# Mutating a minibinder against a pyridoxamine 5'-phosphate oxidase family protein

The target is a pyridoxamine 5'-phosphate oxidase family protein from Chloroflexota.

Target sequence: MGTLHLPPEVEAVFREFRTCEFTTVNRQGQPLTWPTEPYYDAPEGRLIVTASIAFPVKAYNARRHPQVAMLFSDPTGAPLSDPPAVLVQGEATVTELVDDPAWSYAMFKESVLRQPRARSFVSNPLARRLFTFQFQRLAICVQPQRILVWPRGDRGQTPTELEVRYVE

Starting binder: GPTLEELVDEAEALQKRLIRIVKRDMVPASDPKFWRLAELARASHAVSNAAPGATPDNFGDFRRKLRRFQRLFREFLVTDAAEAGQ

The predicted pose of the binder on its target:
Amino acid sequence: MGTLHLPPEVEAVFREFRTCEFTTVNRQGQPLTWPTEPYYDAPEGRLIVTASIAFPVKAYNARRHPQVAMLFSDPTGAPLSDPPAVLVQGEATVTELVDDPAWSYAMFKESVLRQPRARSFVSNPLARRLFTFQFQRLAICVQPQRILVWPRGDRGQTPTELEVRYVE
Amino acid sequence: GPTLEELVDEAEALQKRLIRIVKRDMVPASDPKFWRLAELARASHAVSNAAPGATPDNFGDFRRKLRRFQRLFREFLVTDAAEAGQ
């Protein structure tokens, strides 16, 4: 569908936040929330969260019940000054296990740049061989349906709802 | 006994096999097999996480985690074969 039309400060949240609170609904209808690393796929106008095969529950929940939420509330580690808090509600599509080398490389590169733990794996040749297991992941692709924004993260105020639309 | 490099070869081969099983069998969370696969995957992560600290002269922790992963994998295969025969 193309790039989302976003205020610059909201786009910066999607690009720069290190974590979001990702919510799925389980078989019993109970919401479950995990801190996860978000990725912004600007060309396709969507957000991406991944799940390890070791901890696959969020992917299974999202596949069964595609209505999910991503809350961007914690700016820790992002190079942003007074960013907004953002809630995204959207529809998830969950991939098969990702085995696209180009996509996996792009995702791995961003993870290494953001995550000090990943650096310890890449510096040791034997550990590098076993590091690829960490990147055998399911991708949970979230198409935004509703976006709520709290300016400067001030959740005491009524949020602004953005119209979800795409740049032509 | 085996060298660190030989143990890494074993670990890598077993991790690749686990990945193939997971891709083939994407079972629902209500199936007990799902939780057994998750346990295996956690044991595999423990092996990977031990690798940066392993050296040719000191890899006992890595070896212990690999032997646990191997044991859990063998048990998984036995149980899986039994269930498939029913």

Nothing here was measured; all structures and effects on binding are model predictions.

## Around target Ala127 and Ala54

The first candidate mutates binder glutamate 5 to aspartate and alanine 51 to lysine. Glu5 grazes target Arg129, and Ala51 rests against target Ala127. The pair produces much weaker predicted binding and is dropped. No reliable pose emerges, though a long, charged lysine may fit poorly so close to the target helix.

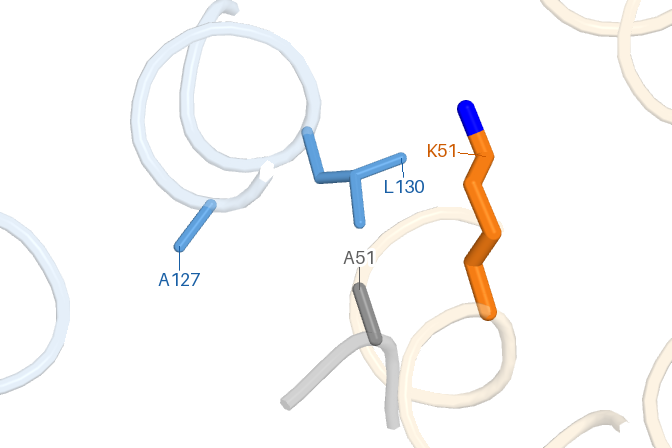
Binder alanine 51 to lysine near target Ala127 and Leu130, with the old side chain gray, the new one orange and target residues blue. Here and below, any dashes link polar atoms that lie close in one sampled model; the description keeps to bonds found in a majority of the models.

Next come alanine 11 to isoleucine, serine 30 to glycine and alanine 41 to glutamate. Ala11 touches target Leu130, Ser30 brushes target Arg27, and Ala41 meets target Ile53 and Ala54. Relative to the starting design, this is a poorer predicted binder, and it is set aside. Ile11 keeps its partner, Gly30 has none, and Glu41 trades Ile53 for target Phe133. A salt bridge and hydrogen bonds vanish elsewhere, perhaps because a charge in this nonpolar patch shifts the binder.

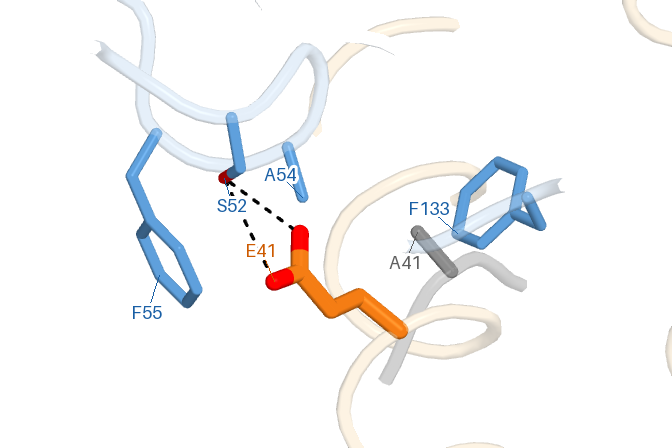
Alanine 41 to glutamate near target Ser52, Ala54, Phe55 and Phe133, with the old binder laid onto the new pose.

Methionine 26 to alanine is paired with alanine 51 to serine. Met26 lies against target Tyr60 and Leu138, and Ala51 against target Ala127. This yields a binder predicted to grip more firmly, and both mutations carry forward. Ser51 stays on Ala127, Ala26 makes no steady contact, and binder Ala38 reaches target Pro56 while Val27 loses its backbone hydrogen bond to Tyr60. These contacts do not clearly explain the gain.

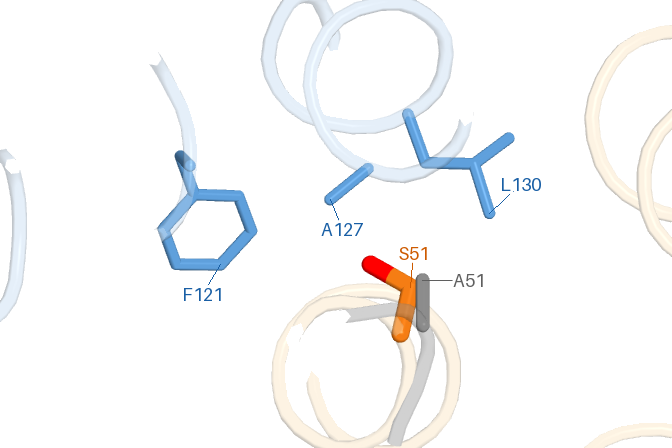
Alanine 51 to serine near target Phe121, Ala127 and Leu130.

Another candidate takes alanine 41 to valine, serine 44 to alanine and proline 52 to isoleucine. Ala41 touches target Ile53 and Ala54, and Ser44 touches target Phe133. Pro52 nestles against target Ser120, Phe121 and Ala127, with a backbone hydrogen bond to Asn124. As a result, predicted affinity is lost, and the mutations are discarded. Val41 adds Phe133 and Ala44 retains it, but Ile52 leaves Ala127. Proline's compact ring may fit this corner better.

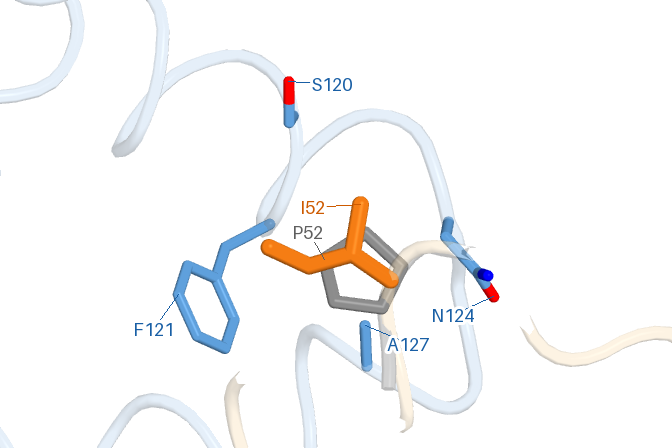
Proline 52 to isoleucine among target Ser120, Phe121, Asn124 and Ala127.

## Along binder helix 1 and the tip of helix 2

Leucine 4 to aspartate comes with lysine 23 to methionine. Leu4 contacts target Leu126, while Lys23 lies along target Leu97 and forms a salt bridge with Asp99. Against the best design so far, the variant ranks lower for predicted binding and is dropped. Asp4 has no steady partner, binder Val8 slips off target Leu130, and Met23 keeps its neighbors without the charge pairing. Lost nonpolar contact, lost charge or both could be responsible.

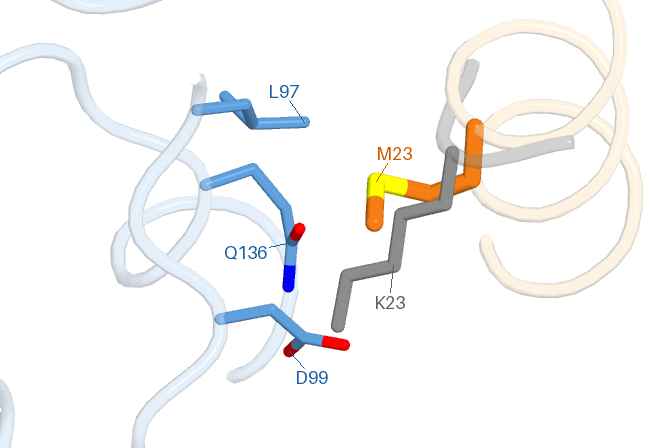
Lysine 23 to methionine beside target Leu97, Asp99 and Gln136.

The following candidate combines valine 8 to tyrosine, lysine 23 to asparagine and tryptophan 35 to methionine. Val8 sits among target Leu126, Arg129 and Leu130, Lys23 meets target Leu97 and Asp99, and Trp35 grazes target Pro56. The prediction classes it as strongly affinity-reducing, and it is not kept. Tyr8 loses Arg129, Asn23 loses the salt bridge, and Met35 remains marginal. An aromatic ring may be too bulky for valine's niche.

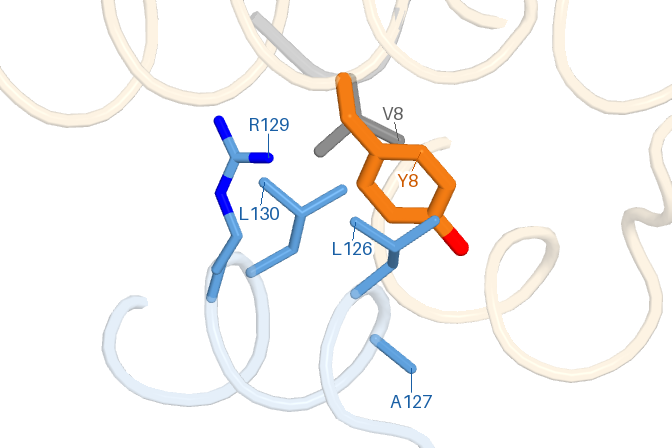
Valine 8 to tyrosine against target Leu126, Ala127, Arg129 and Leu130.

Next are glutamate 12 to aspartate, isoleucine 19 to alanine and alanine 41 to glycine. Glu12 lies along target Arg129 in a salt bridge, Ile19 contacts target Phe133 and Gln136, and Ala41 contacts target Ile53 and Ala54. These mutations produce much weaker modelled binding and are discarded. Asp12 preserves the salt bridge without the packing, while Ala19 and Gly41 only skim the target. Shortening all three side chains probably leaves the interface underfilled.

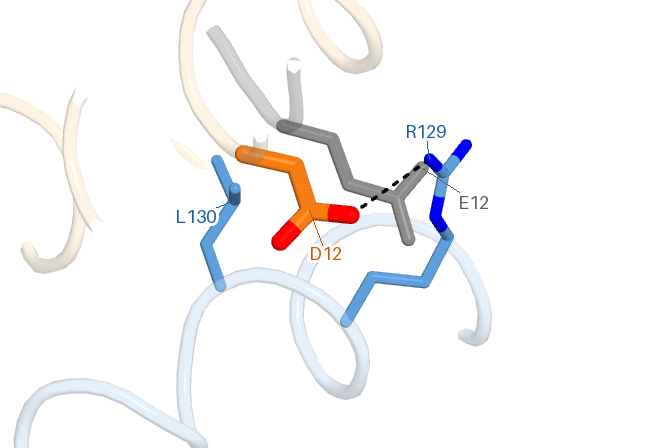
Glutamate 12 to aspartate beside target Arg129 and Leu130.

Valine 8 to phenylalanine joins serine 51 to isoleucine and proline 52 to leucine. Val8 contacts target Leu126, Arg129 and Leu130, Ser51 touches target Ala127, and Pro52 occupies its corner by target Phe121. Relative to the best design so far, this is a far poorer predicted binder, and it is dropped. Without a trustworthy pose, crowding is only a guess, although every replacement is larger.

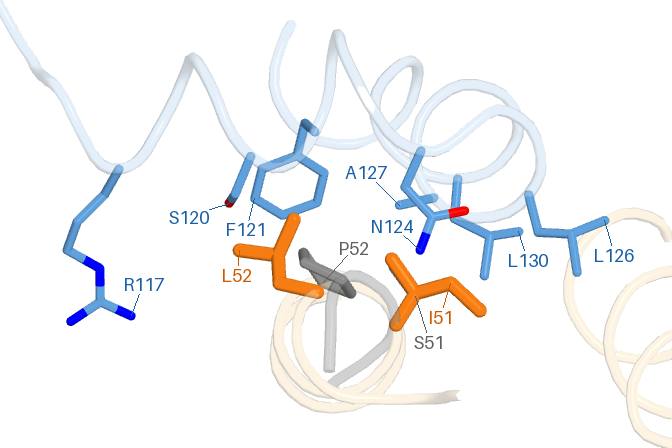
Proline 52 to leucine and serine 51 to isoleucine near target Phe121, Asn124 and Ala127, with the variant laid onto the earlier design's pose.

Another set is glutamate 12 to isoleucine, glutamine 15 to valine and proline 52 to alanine. The original residues meet target Arg129, Phe133 and the Phe121 corner, respectively. The resulting binder is predicted to grip far less firmly and is set aside. Its pose is again unreliable. Two β-branched residues may strain helix 1, and alanine may not fill the space that proline leaves.

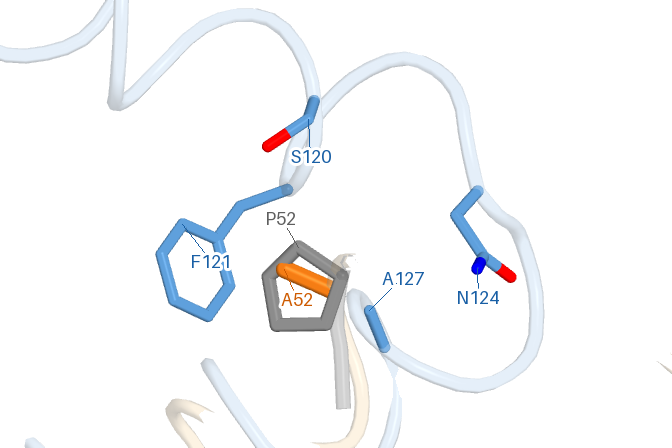
Proline 52 to alanine near target Ser120, Phe121, Asn124 and Ala127.

## Around target Phe133, Tyr60 and Arg63

Glutamate 12 to valine is tested with alanine 41 to tyrosine. Glu12 pairs with target Arg129, and Ala41 touches target Ile53 and Ala54. Predicted affinity is essentially neither gained nor lost, so the best design so far stands. Val12 gives up the salt bridge but contacts Arg129 and target Leu130, while Tyr41 adds target Phe133. New packing may offset the missing charge, and position 41 evidently can hold a large residue.

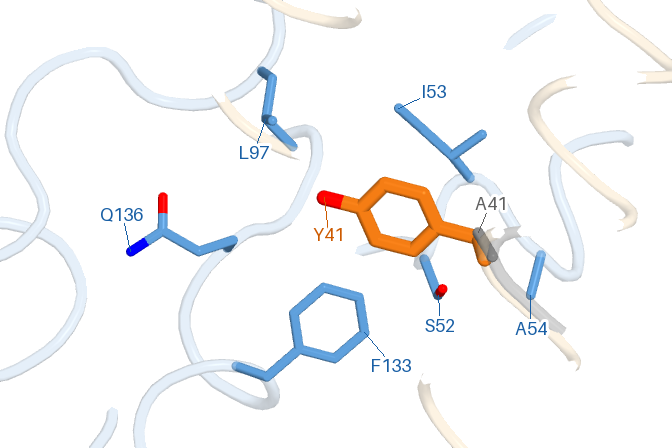
Alanine 41 to tyrosine near target Ile53, Ala54 and Phe133.

The next candidate has proline 28 to serine, serine 44 to glycine and histidine 45 to methionine. Pro28 has no steady partner, Ser44 touches target Phe133, and His45 now hydrogen-bonds to target Gln134. Benchmarked against the best design so far, it ranks higher for predicted binding, and all three mutations carry forward. Met45 settles against target Ala54 and Phe133, which Gly44 only grazes. Ser28 brushes target Arg63, and the backbones of binder Ala26 and Val27 gain hydrogen bonds to that arginine. Flexible methionine plausibly suits the nonpolar patch, but the new backbone bonds could matter as much.

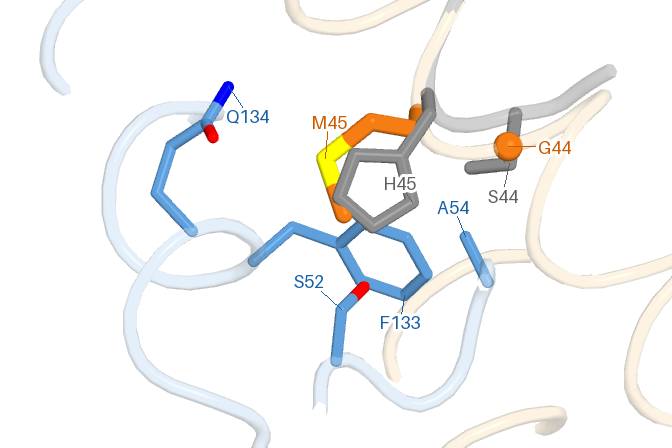
Histidine 45 to methionine and serine 44 to glycine near target Ser52, Ala54, Phe133 and Gln134.

Valine 22 to alanine accompanies phenylalanine 34 to serine. Val22 contacts target Ile53 and Leu97, and Phe34 lies among target Pro56, Tyr60, Arg63 and Leu138. The model classes the pair as roughly affinity-neutral, and it is not adopted. Ala22 keeps only Ile53, Ser34 merely grazes Tyr60, and binder Ala29 and Asp31 lose their bonds to Arg63. The contacts do not explain why so much loss costs so little.

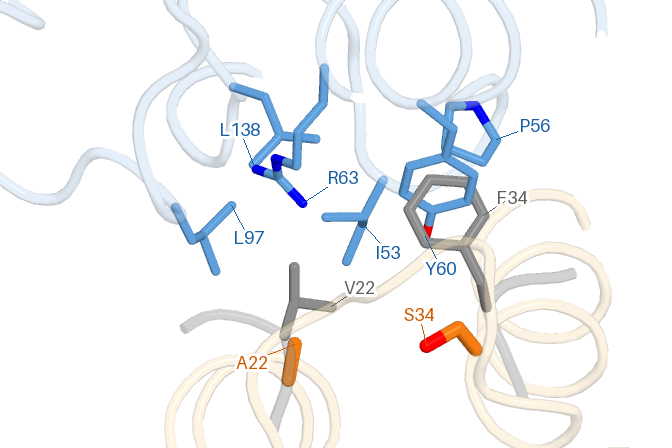
Phenylalanine 34 to serine and valine 22 to alanine near target Ile53, Pro56, Tyr60, Arg63, Leu97 and Leu138.

Next come aspartate 9 to tyrosine and aspartate 31 to valine. Asp9 forms a salt bridge with target Arg129, while Asp31 pairs with target Arg27 and Arg63 and hydrogen-bonds to Tyr60. The mutations produce weaker predicted binding and are dropped. Tyr9 hardly reaches Arg129, and Val31 keeps only nonpolar contact with Tyr60. These arginines probably favor acidic partners, though the two losses cannot be separated.

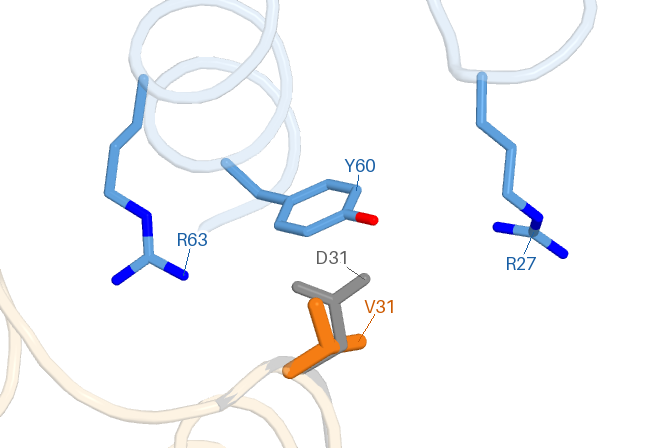
Aspartate 31 to valine near target Arg27, Tyr60 and Arg63.

## Binder helix 2 and its neighbors

Serine 28 to tyrosine, alanine 41 to isoleucine and phenylalanine 62 to glutamine arrive together. Ser28 brushes target Arg63, Ala41 touches target Ile53 and Ala54, and Phe62 reaches from helix 3 to target Leu130. Relative to the best design so far, this is a much poorer predicted binder, and it is discarded. No dependable pose is found. A polar residue at 62 might weaken both the Leu130 contact and the binder's own core.

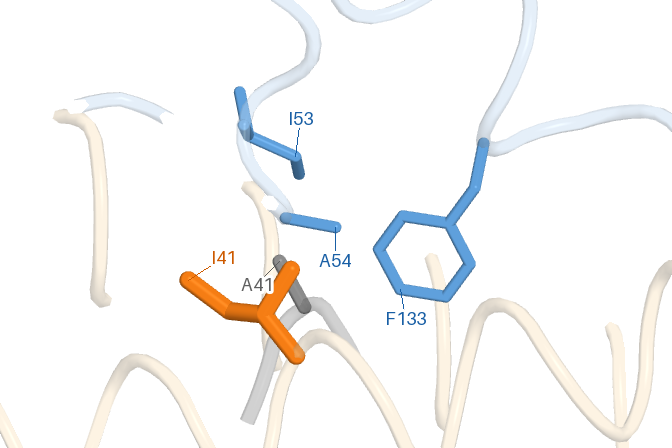
Alanine 41 to isoleucine near target Ile53, Ala54 and Phe133.

Another candidate carries alanine 11 to leucine, serine 48 to asparagine and serine 51 to aspartate. Ala11 touches target Leu130, and Ser48 hydrogen-bonds to that residue's backbone. Ser51 rests on target Ala127, with a backbone hydrogen bond to Asn124. This yields a binder predicted to grip much less firmly, and it is not kept. Leu11 still meets Leu130, but Asn48 redirects its hydrogen bond to target Gln134. Asp51 only skims Asn124, and binder Pro52 loses target Ser120, Asn124 and Ala127. The larger residues may pry the helix tip away.

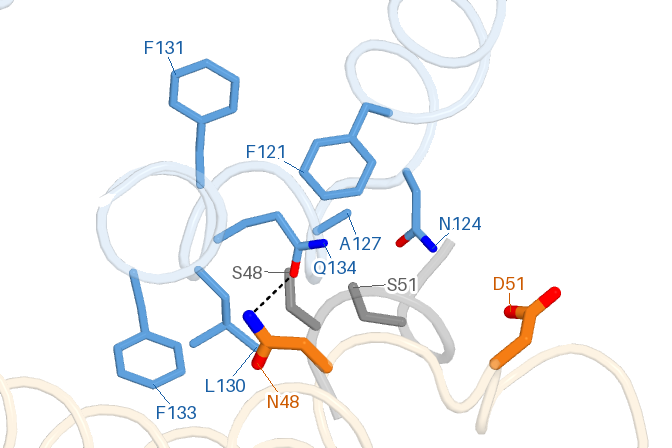
Serine 48 to asparagine and serine 51 to aspartate near target Phe121, Asn124, Ala127, Leu130 and Gln134.

Alanine 26 to methionine is combined with serine 30 to proline. Ala26 makes a backbone hydrogen bond to target Arg63, which Ser30 grazes. Predicted affinity is gained, and both mutations are kept. Met26 contacts target Ile53, Pro56 and Leu138, Pro30 still grazes Arg63, and binder Ser48 gains target Phe121. Proline may stiffen the loop. Since removing Met26 also accompanied a gain, its value may depend on the surrounding residues.

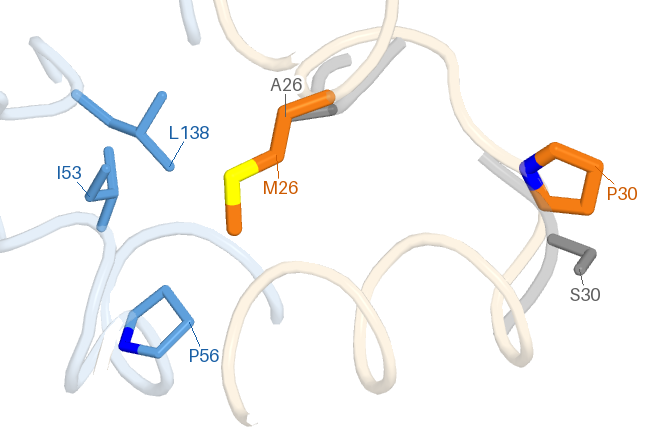
Alanine 26 to methionine and serine 30 to proline, with target Ile53, Pro56 and Leu138.

## What this target wants

That candidate is the overall best, with a confidently modelled interface and far better predicted binding than the start. It carries Ser28, Pro30, Gly44, Met45 and Ser51, with Met26 restored.

Final binder: GPTLEELVDEAEALQKRLIRIVKRDMVSAPDPKFWRLAELARAGMAVSNASPGATPDNFGDFRRKLRRFQRLFREFLVTDAAEAGQ

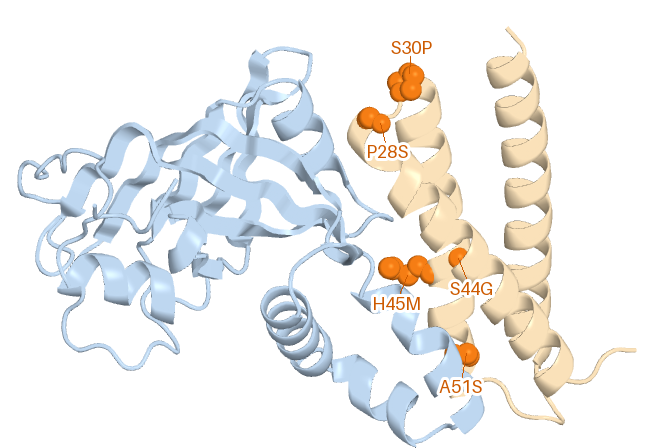
The whole final complex, with the target pale blue, the binder pale orange and side chains that differ from the start as orange spheres.

The predictions favor nonpolar coverage of target Leu126, Leu130 and Phe133, supplied by binder Leu4, Val8, Ala11, Leu18, Ile19, Met45 and Phe62. Candidates with aromatics at 8 or larger residues at 11 all fare worse. At the tip of helix 2, the predictions favor small Ser48 and Ser51, followed by Pro52 against target Phe121 and Ala127. Bulk or charge at 51 and replacements for Pro52 appear only in poorer candidates.

Acidic binder residues are favored opposite the target's arginines, with Asp9 facing Arg129 and Asp31 facing Arg63, which also bonds to the binder's backbone. Glu12 can give way to valine, at least alongside Tyr41. Otherwise alanine is the safer choice at 41, and lysine at 23. Binder Met26 and Phe34 cover the patch around target Pro56 and Leu138, but neither appears essential. Because every candidate changes several residues, these preferences are inferences from combinations.